# Side-chain swaps in a minibinder against an Lrp/AsnC family regulator

The surface covered by the binder combined a helical face, neighbouring strands and the loops beside them. It belonged to an Lrp/AsnC family transcriptional regulator from Pseudomonadota. All structures and binding outcomes described here came from computational prediction, not from measurement.

Target sequence: MKIDRVQRQLLSELQLNARVSNQELADRVGLSVSPCWRRVRDLETSGLIKRYVAVLDRRKLGLGTCVLVNLQLKTHDARVTDQVERHIHSRREIVECYALSGDSDYMLKVFLPDVESYAMFMHSFLLKLPEVATVRSVVALREVKHDTALPI

Starting binder sequence: DEEIENLTFEELAEAVKKLLKEQGDEDNLQILQFYIDKLNFYERKGDEEEFEKYFEQLKKFYEEVKKQ

Predicted structure:
Amino acid sequence: MKIDRVQRQLLSELQLNARVSNQELADRVGLSVSPCWRRVRDLETSGLIKRYVAVLDRRKLGLGTCVLVNLQLKTHDARVTDQVERHIHSRREIVECYALSGDSDYMLKVFLPDVESYAMFMHSFLLKLPEVATVRSVVALREVKHDTALPI
Amino acid sequence: DEEIENLTFEELAEAVKKLLKEQGDEDNLQILQFYIDKLNFYERKGDEEEFEKYFEQLKKFYEEVKKQ
Repeated sequence: MKIDRVQRQLLSELQLNARVSNQELADRVGLSVSPCWRRVRDLETSGLIKRYVAVLDRRKLGLGTCVLVNLQLKTHDARVTDQVERHIHSRREIVECYALSGDSDYMLKVFLPDVESYAMFMHSFLLKLPEVATVRSVVALREVKHDTALPI
Repeated sequence: DEEIENLTFEELAEAVKKLLKEQGDEDNLQILQFYIDKLNFYERKGDEEEFEKYFEQLKKFYEEVKKQ
């Protein structure tokens, strides 16, 4: 899907600050307020803008530990993968999950307060998943880069 | 052993590692490595508050591992 110049400008501005006023957004892209608002509505209804959310500072909220988890499943049957994915969806501690090509089947990103809480999560949840053969974890010590904006 | 308060975190981590290897506990070896990495990171950074937090957690972890 190709986006035109105005759509690109609107998306770029909104990716930086979605709380900008309609007037200010319109001024920045060279539109009056009504057509600007309509263009943003079109981007929303088309699904190019999926949702608006606040981006939080996890360390100030006490979520000081980020763990990257690689899972290998015992089998790759569609019923098994569906069940594992339901388990993954059930835990809000898991903020990202990717089905992978290669040696691991899934990669999870997990946010928790500390190492002790991750140990409990690993023993009470990850190691209890009957579909999982191995759990390999690494702690992320520092977030070098984490951008929500896509390069458009 | 008896006086873990006198150990460096490196010495304490080695004591925990020995116990986990004796128990064959590969999963908790991953947890131990996280403690080591956090402690090294905050020591280098000079973050005394976070360092002491994880040192206390490692001491607690050691006591849990000793119970087998």

The target's helical face presented V115, E116, Y118, A119, M122, H123 and L127. Its strands supplied T65, V67 and the stretch from V135 to V139, while loops added G64, D114, L141 and R142. The 68-residue binder met this surface with its third and fourth helices. Each variant carried swaps in the binder and was compared with the template, the best design up to that point.

## Y35->H, K38->R, Y42->V and K53->Y

With these swaps present, the binder's predicted hold on the target loosened greatly. In the template, binder Y35 and K38 lay against target V115, and K38 hydrogen-bonded to target T65 and the G64 backbone. The variant could not be placed reliably, and no single swap could be blamed.

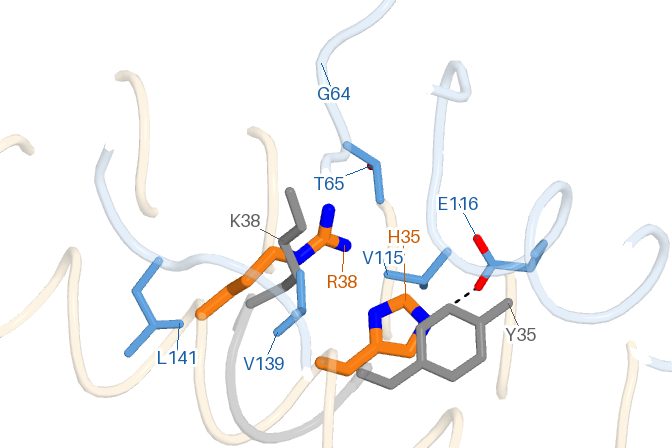
K38->R and Y35->H near target G64, T65 and V115, with old side chains gray, new ones orange and target residues blue. Here and below, any dashes link polar atoms that lie close in one sampled model; the text goes by what most predictions agree on, which may be fewer bonds.

## I31->A, F34->M, D37->E and K38->I

This variant was predicted to be strongly affinity-lowering. Its position on the target was uncertain. Alanine shortened a side chain that had covered target Y118, A119 and M122, and isoleucine could not reproduce the lysine's hydrogen bonds; either may have contributed.

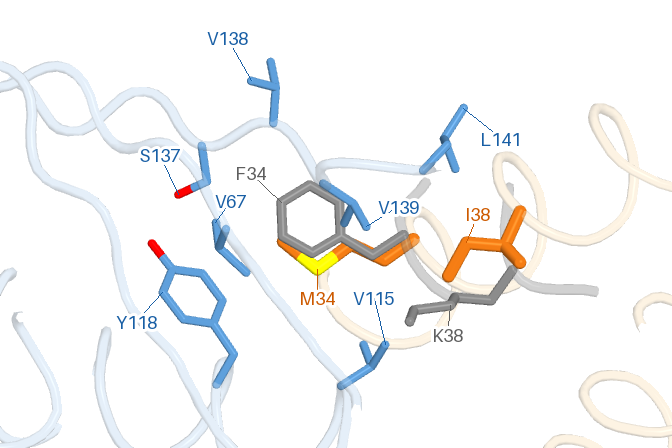
F34->M and K38->I near target V67, V115, Y118 and V139.

## K53->Y

In modelled binding, the K53->Y variant was severely impaired. The lysine on helix 4 had rested against target D114. Tyrosine hydrogen-bonded to that aspartate, but binder Q57 lost its links to target D114 and the E116 backbone. The new bond apparently came at a neighbour's expense.

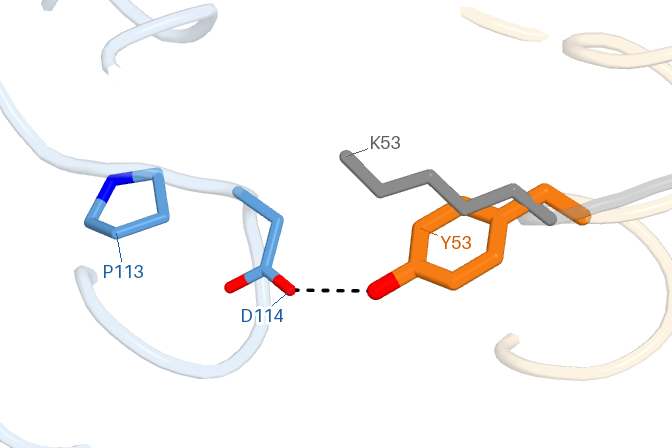
K53->Y beside target P113 and D114.

## N28->D, F34->Y, Y35->W and Y54->N

These swaps rendered the binder far less potent in the prediction. No dependable binding geometry emerged. Enlarging two helix 3 aromatics around target V115 may have crowded the site, though this was not tested separately.

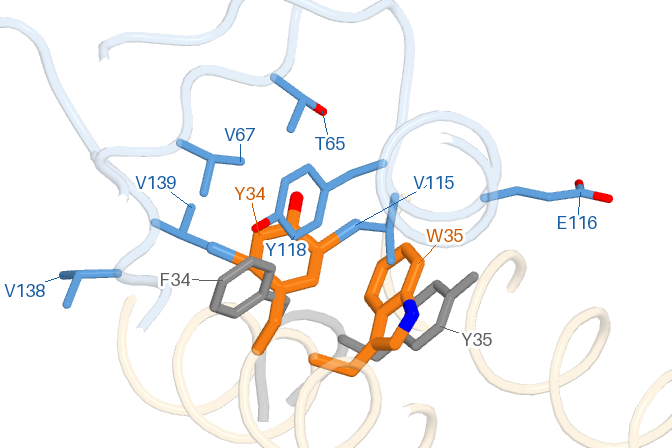
F34->Y and Y35->W near target V67, V115 and Y118.

## Y54->F

With Y54->F in place, the expected hold weakened sharply. The tyrosine on helix 4 had hydrogen-bonded to target T65 and leaned on target D114 and V115. Phenylalanine, lacking the hydroxyl, only grazed V115, and binder K38 lost its bonds to target G64 and T65. In this template, the hydroxyl seemed to support a shared polar network.

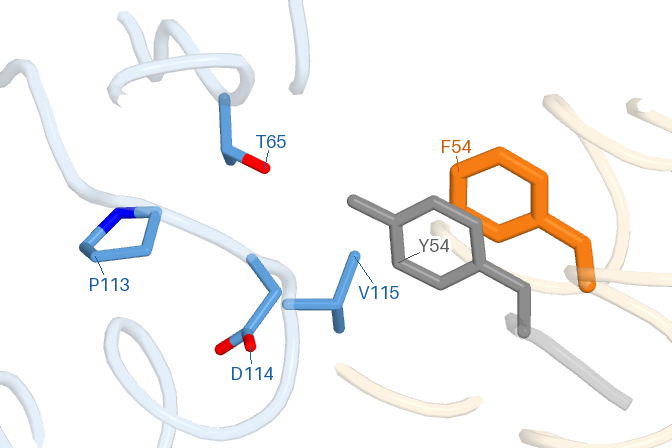
Y54->F near target T65, D114 and V115.

## I31->M

I31->M was classed by prediction as strongly affinity-lowering. The isoleucine on helix 3 had fitted against target Y118, A119 and M122, whereas the variant found no well-defined placement. Methionine is also hydrophobic, so its greater length and flexibility were the likelier problem.

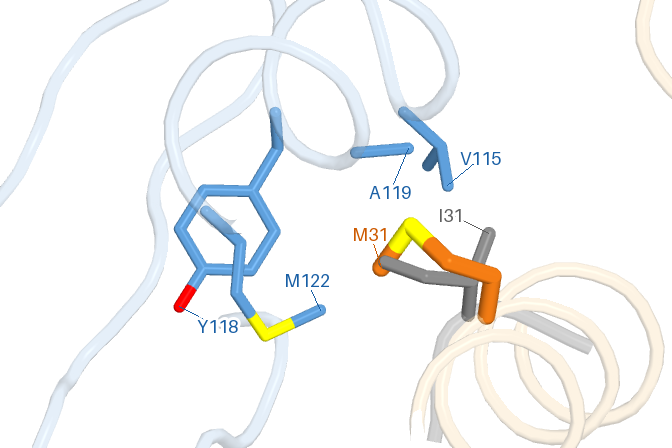
I31->M near target Y118, A119 and M122.

## N28->Q

Predicted binding of the N28->Q variant was much impaired. Asparagine on helix 3 had hydrogen-bonded to target H123, which the longer glutamine merely brushed. Binder K38 also lost its bonds to target G64 and T65, suggesting that one extra methylene disturbed the seating of the helix.

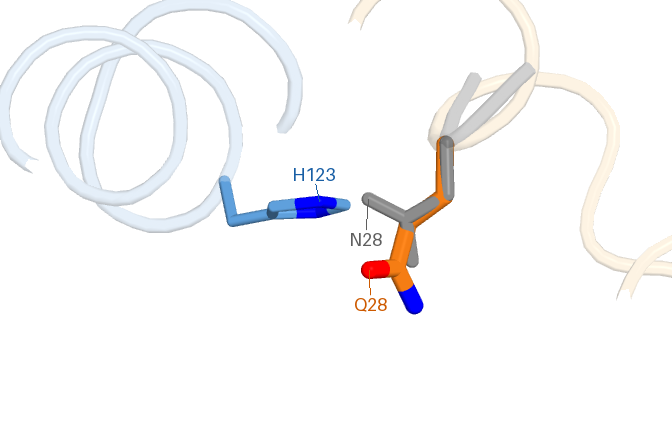
N28->Q beside target H123.

## Y54->R

Y54->R made the binder a far weaker predicted partner. Arginine might have complemented target D114, but the complex could not be modelled with confidence. A flexible cation was perhaps a poor replacement for a ring lying against target V115 and close to binder K38.

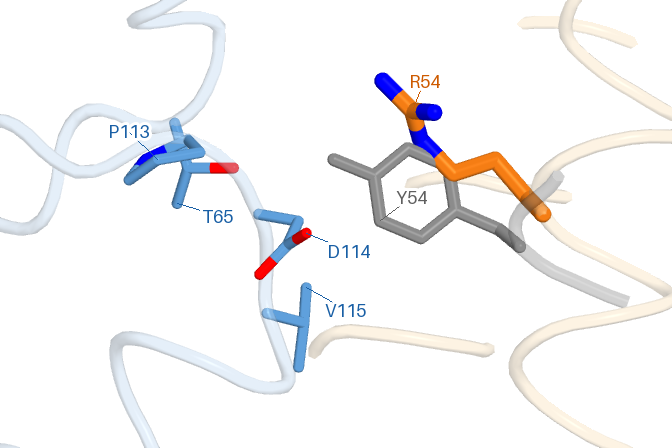
Y54->R near target T65, D114 and V115.

## F34->I

With F34->I present, the computed hold tightened. The phenylalanine, midway along helix 3, had spread over target V67, V115, Y118 and S137 through V139. Isoleucine kept V115, Y118 and V139, while binder Q30 gained a hydrogen bond to target S137 and binder K38 settled against target T65. The smaller side chain may have let the helix sit more snugly. This variant became the template.

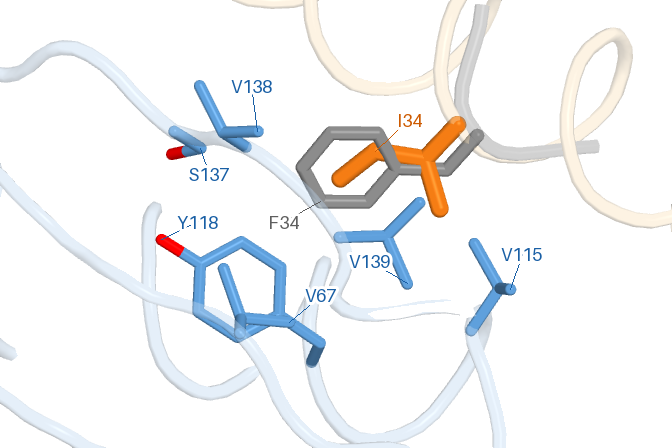
F34->I among target V67, V115, Y118 and V139.

## Q30->N, D37->E, Q57->L and K60->L

This combination was predicted to lower affinity greatly. Its placement was unreliable. Binder Q57 had hydrogen-bonded to target D114 and the E116 backbone, and binder K60 had formed a salt bridge with E116. Leucines could do neither, although the other swaps may have shared responsibility.

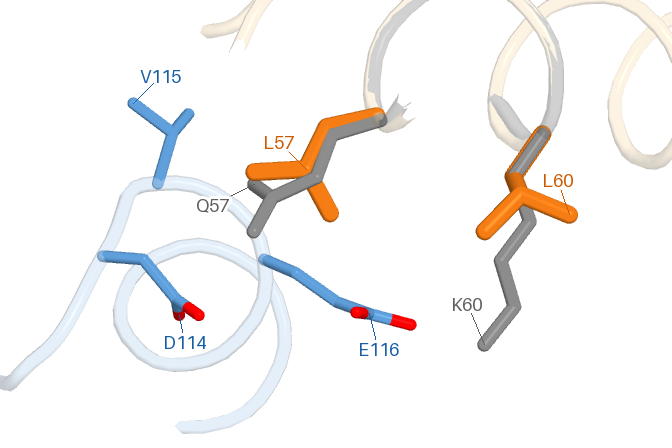
Q57->L and K60->L near target D114 and E116, with the variant laid onto the earlier design's pose.

## D27->P, I34->L, Y54->N and E56->S

In predicted binding, this variant was essentially unchanged. Proline kept the contact with target L127, and leucine reached target S137 and V138 as well as isoleucine's partners. Asparagine lost the bond to target T65, and binder K38 lost several contacts. Tyrosine was therefore dispensable in this combination, for reasons the contacts left unclear. The template was retained.

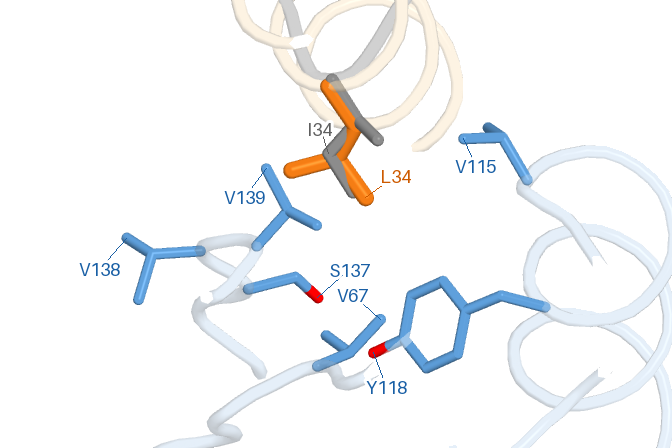
I34->L among target V115, Y118, S137, V138 and V139.

## D27->P, F41->Y, E50->R and K60->R

These swaps rendered the binder more potent in the model. Proline still touched target L127, tyrosine still lay on target L141 and R142, and binder R60 preserved the salt bridge to target E116, against which binder Q57 now also packed. Binder R50 approached the like-charged target R59. Proline may have steadied the start of helix 3, but no swap was isolated. All four passed into the new template.

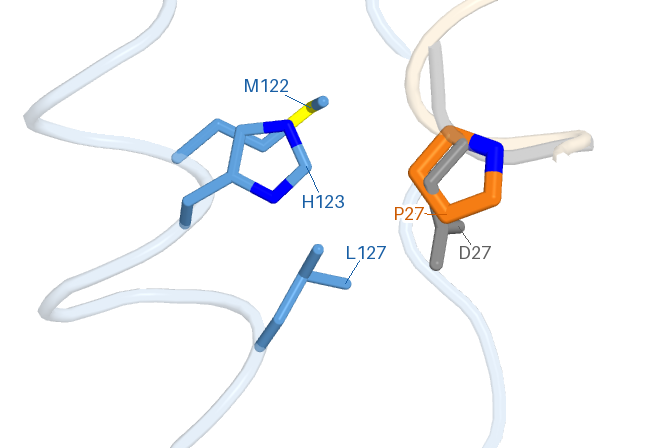
D27->P near target M122, H123 and L127.

## Y35->M

With Y35->M, the modelled hold loosened. Both side chains lay against target V115 from helix 3, so the contacts did not explain the loss. A rigid ring may have covered the valine better than a flexible chain.

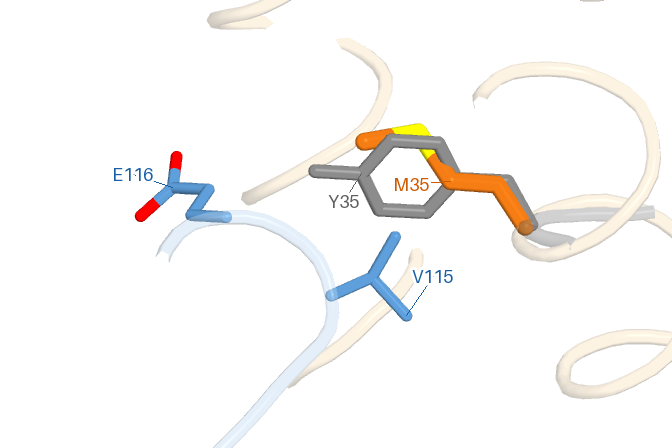
Y35->M beside target V115 and E116.

## K38->R

K38->R was predicted to be strongly affinity-lowering. Arginine kept the hydrogen bonds to target T65 and the G64 backbone, but packed against target V139 instead of V115. Binder Y41 gained a bond to target R142, while binder Q57 lost its bond to the target E116 backbone. Despite the conserved charge, the bulkier group seemed to fit poorly.

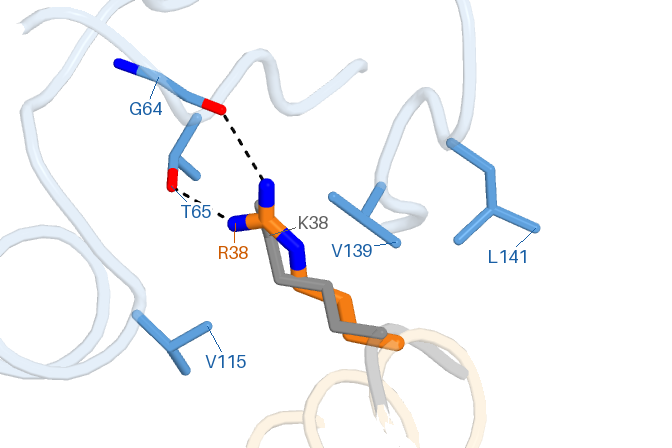
K38->R near target G64, T65, V115 and V139.

## I34->M, D37->N, Y54->W and R60->M

Computed binding of this variant was badly impaired. No trustworthy arrangement was found. The swaps altered the central hydrophobic contact, removed the hydroxyl facing target T65 and eliminated the charge paired with target E116, and their effects could not be separated.

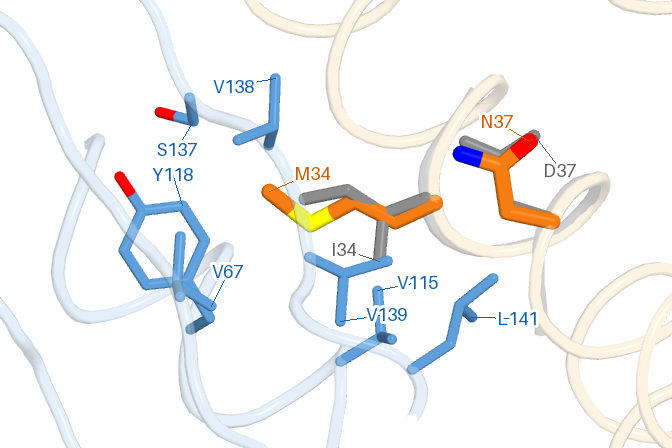
I34->M and D37->N near target V115, Y118, V139 and L141.

## P27->D, Q30->K, I34->L and K38->G

These swaps left the binder far less potent by prediction. Binder K30 bonded to the target V135 backbone but no longer to S137. Glycine gave up the bonds to target G64 and T65, and binder Y54 also lost T65. New bonds from binder Y41 and Y42 to target R142 and L141 apparently did not compensate.

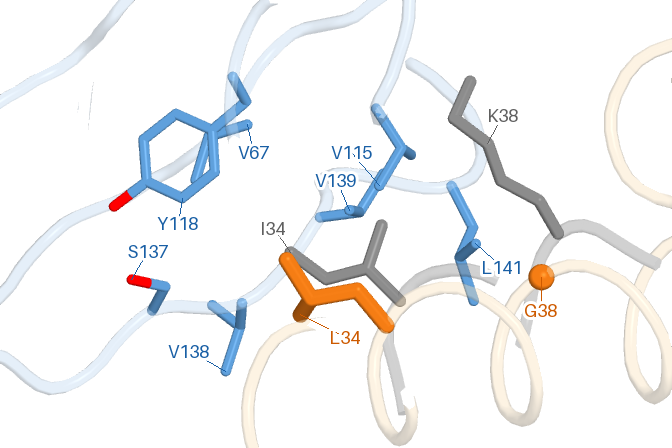
I34->L and K38->G near target V115, Y118, V139 and L141.

## Q30->D, K38->R, R50->Q and Y54->A

With this set present, the predicted hold slackened greatly. Binder D30 formed a salt bridge with target R136, and glutamine removed the like-charge pairing with target R59. However, alanine made no lasting contact, binder R38 missed target G64, and binder Q57 lost target D114. Since K38->R alone had been costly, it plausibly contributed here.

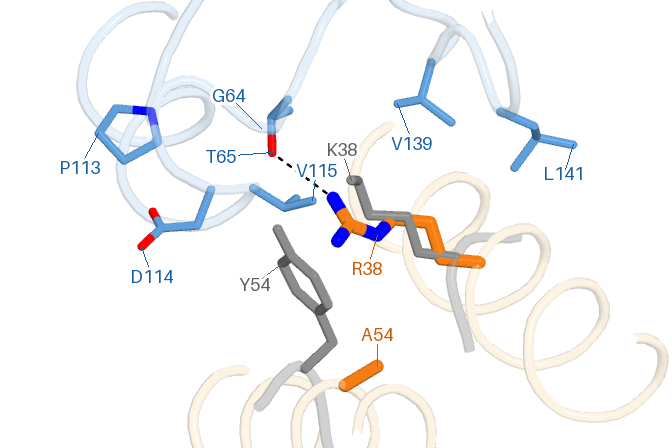
K38->R and Y54->A near target G64, T65, D114 and V115.

## L12->V

L12->V was predicted to be roughly affinity-preserving. Neither side chain, on helix 2, made persistent contact with the target, which probably explained the indifference. The template kept leucine.

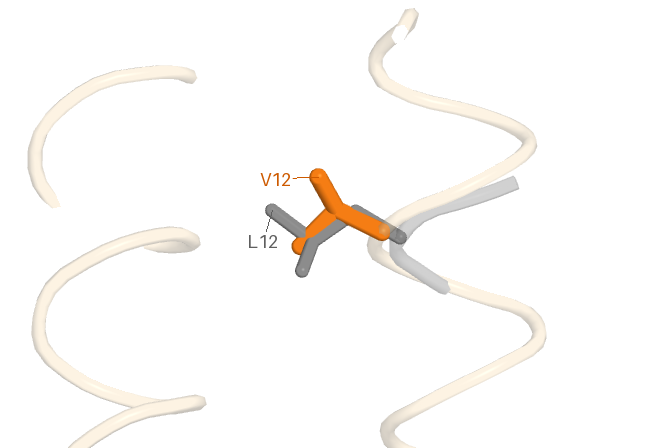
L12->V, with no target residue close enough to be drawn.

## N28->D, Q30->N, D37->R and K53->R

In expected binding, this variant was impaired. Binder D28 preserved the bond to target H123, and binder R37 reached target L141. The shorter N30 kept the target S137 backbone but missed that of V135, while binder I34 lost target Y118. Reduced reach toward the strand was one possible cause.

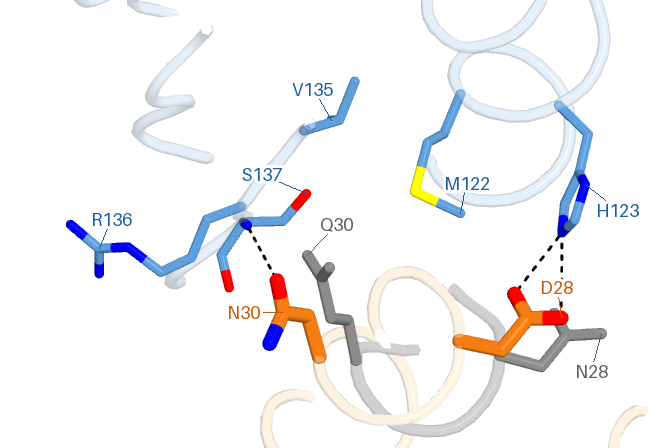
Q30->N and N28->D near target H123, V135, R136 and S137.

## The resulting design

The best design carried D27->P, F34->I, F41->Y, E50->R and K60->R. Its predicted binding was far better than that of the starting binder, and its interface was modelled with confidence.

Final binder sequence: DEEIENLTFEELAEAVKKLLKEQGDEPNLQILQIYIDKLNYYERKGDEERFEKYFEQLKRFYEEVKKQ

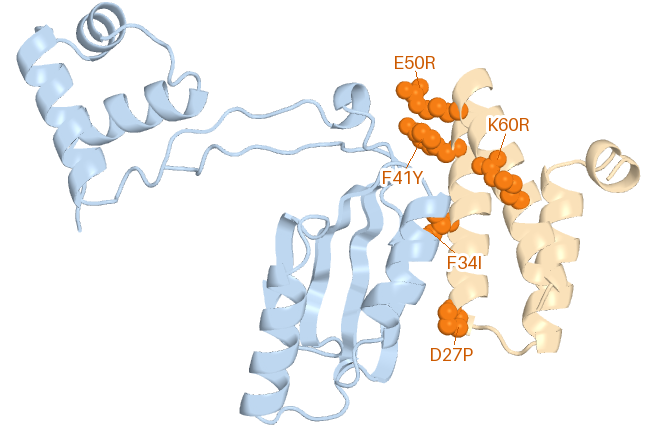
The whole final complex, with the target pale blue, the binder pale orange and side chains that differ from the start as orange spheres.

## What the target asked of a binder

The predictions favored branched aliphatic side chains at the centre: binder I31 against target Y118, A119 and M122, and binder I34 against target V67, V115, Y118 and V139. Leucine at 34 was tolerated in one combination. Tyrosine at binder 35 suited target V115, while binder P27 and Y41, adopted only within a group, covered target L127 and the L141 loop.

Around this core, the predictions favored polar groups of the proper length: binder N28 for target H123, Q30 for the V135 to S137 strand, and K38 for G64 and T65. Binder Y54 also served T65, although one combination managed with asparagine. Facing the acidic target residues D114 and E116, the favored design kept glutamine at binder 57 and a positive charge at 60.

The swaps to avoid, each predicted to weaken binding on its own, were N28->Q, I31->M, Y35->M, K38->R, K53->Y, Y54->F and Y54->R. Chemical similarity offered little protection, and a new hydrogen bond did not guarantee a gain when neighbouring ones were lost.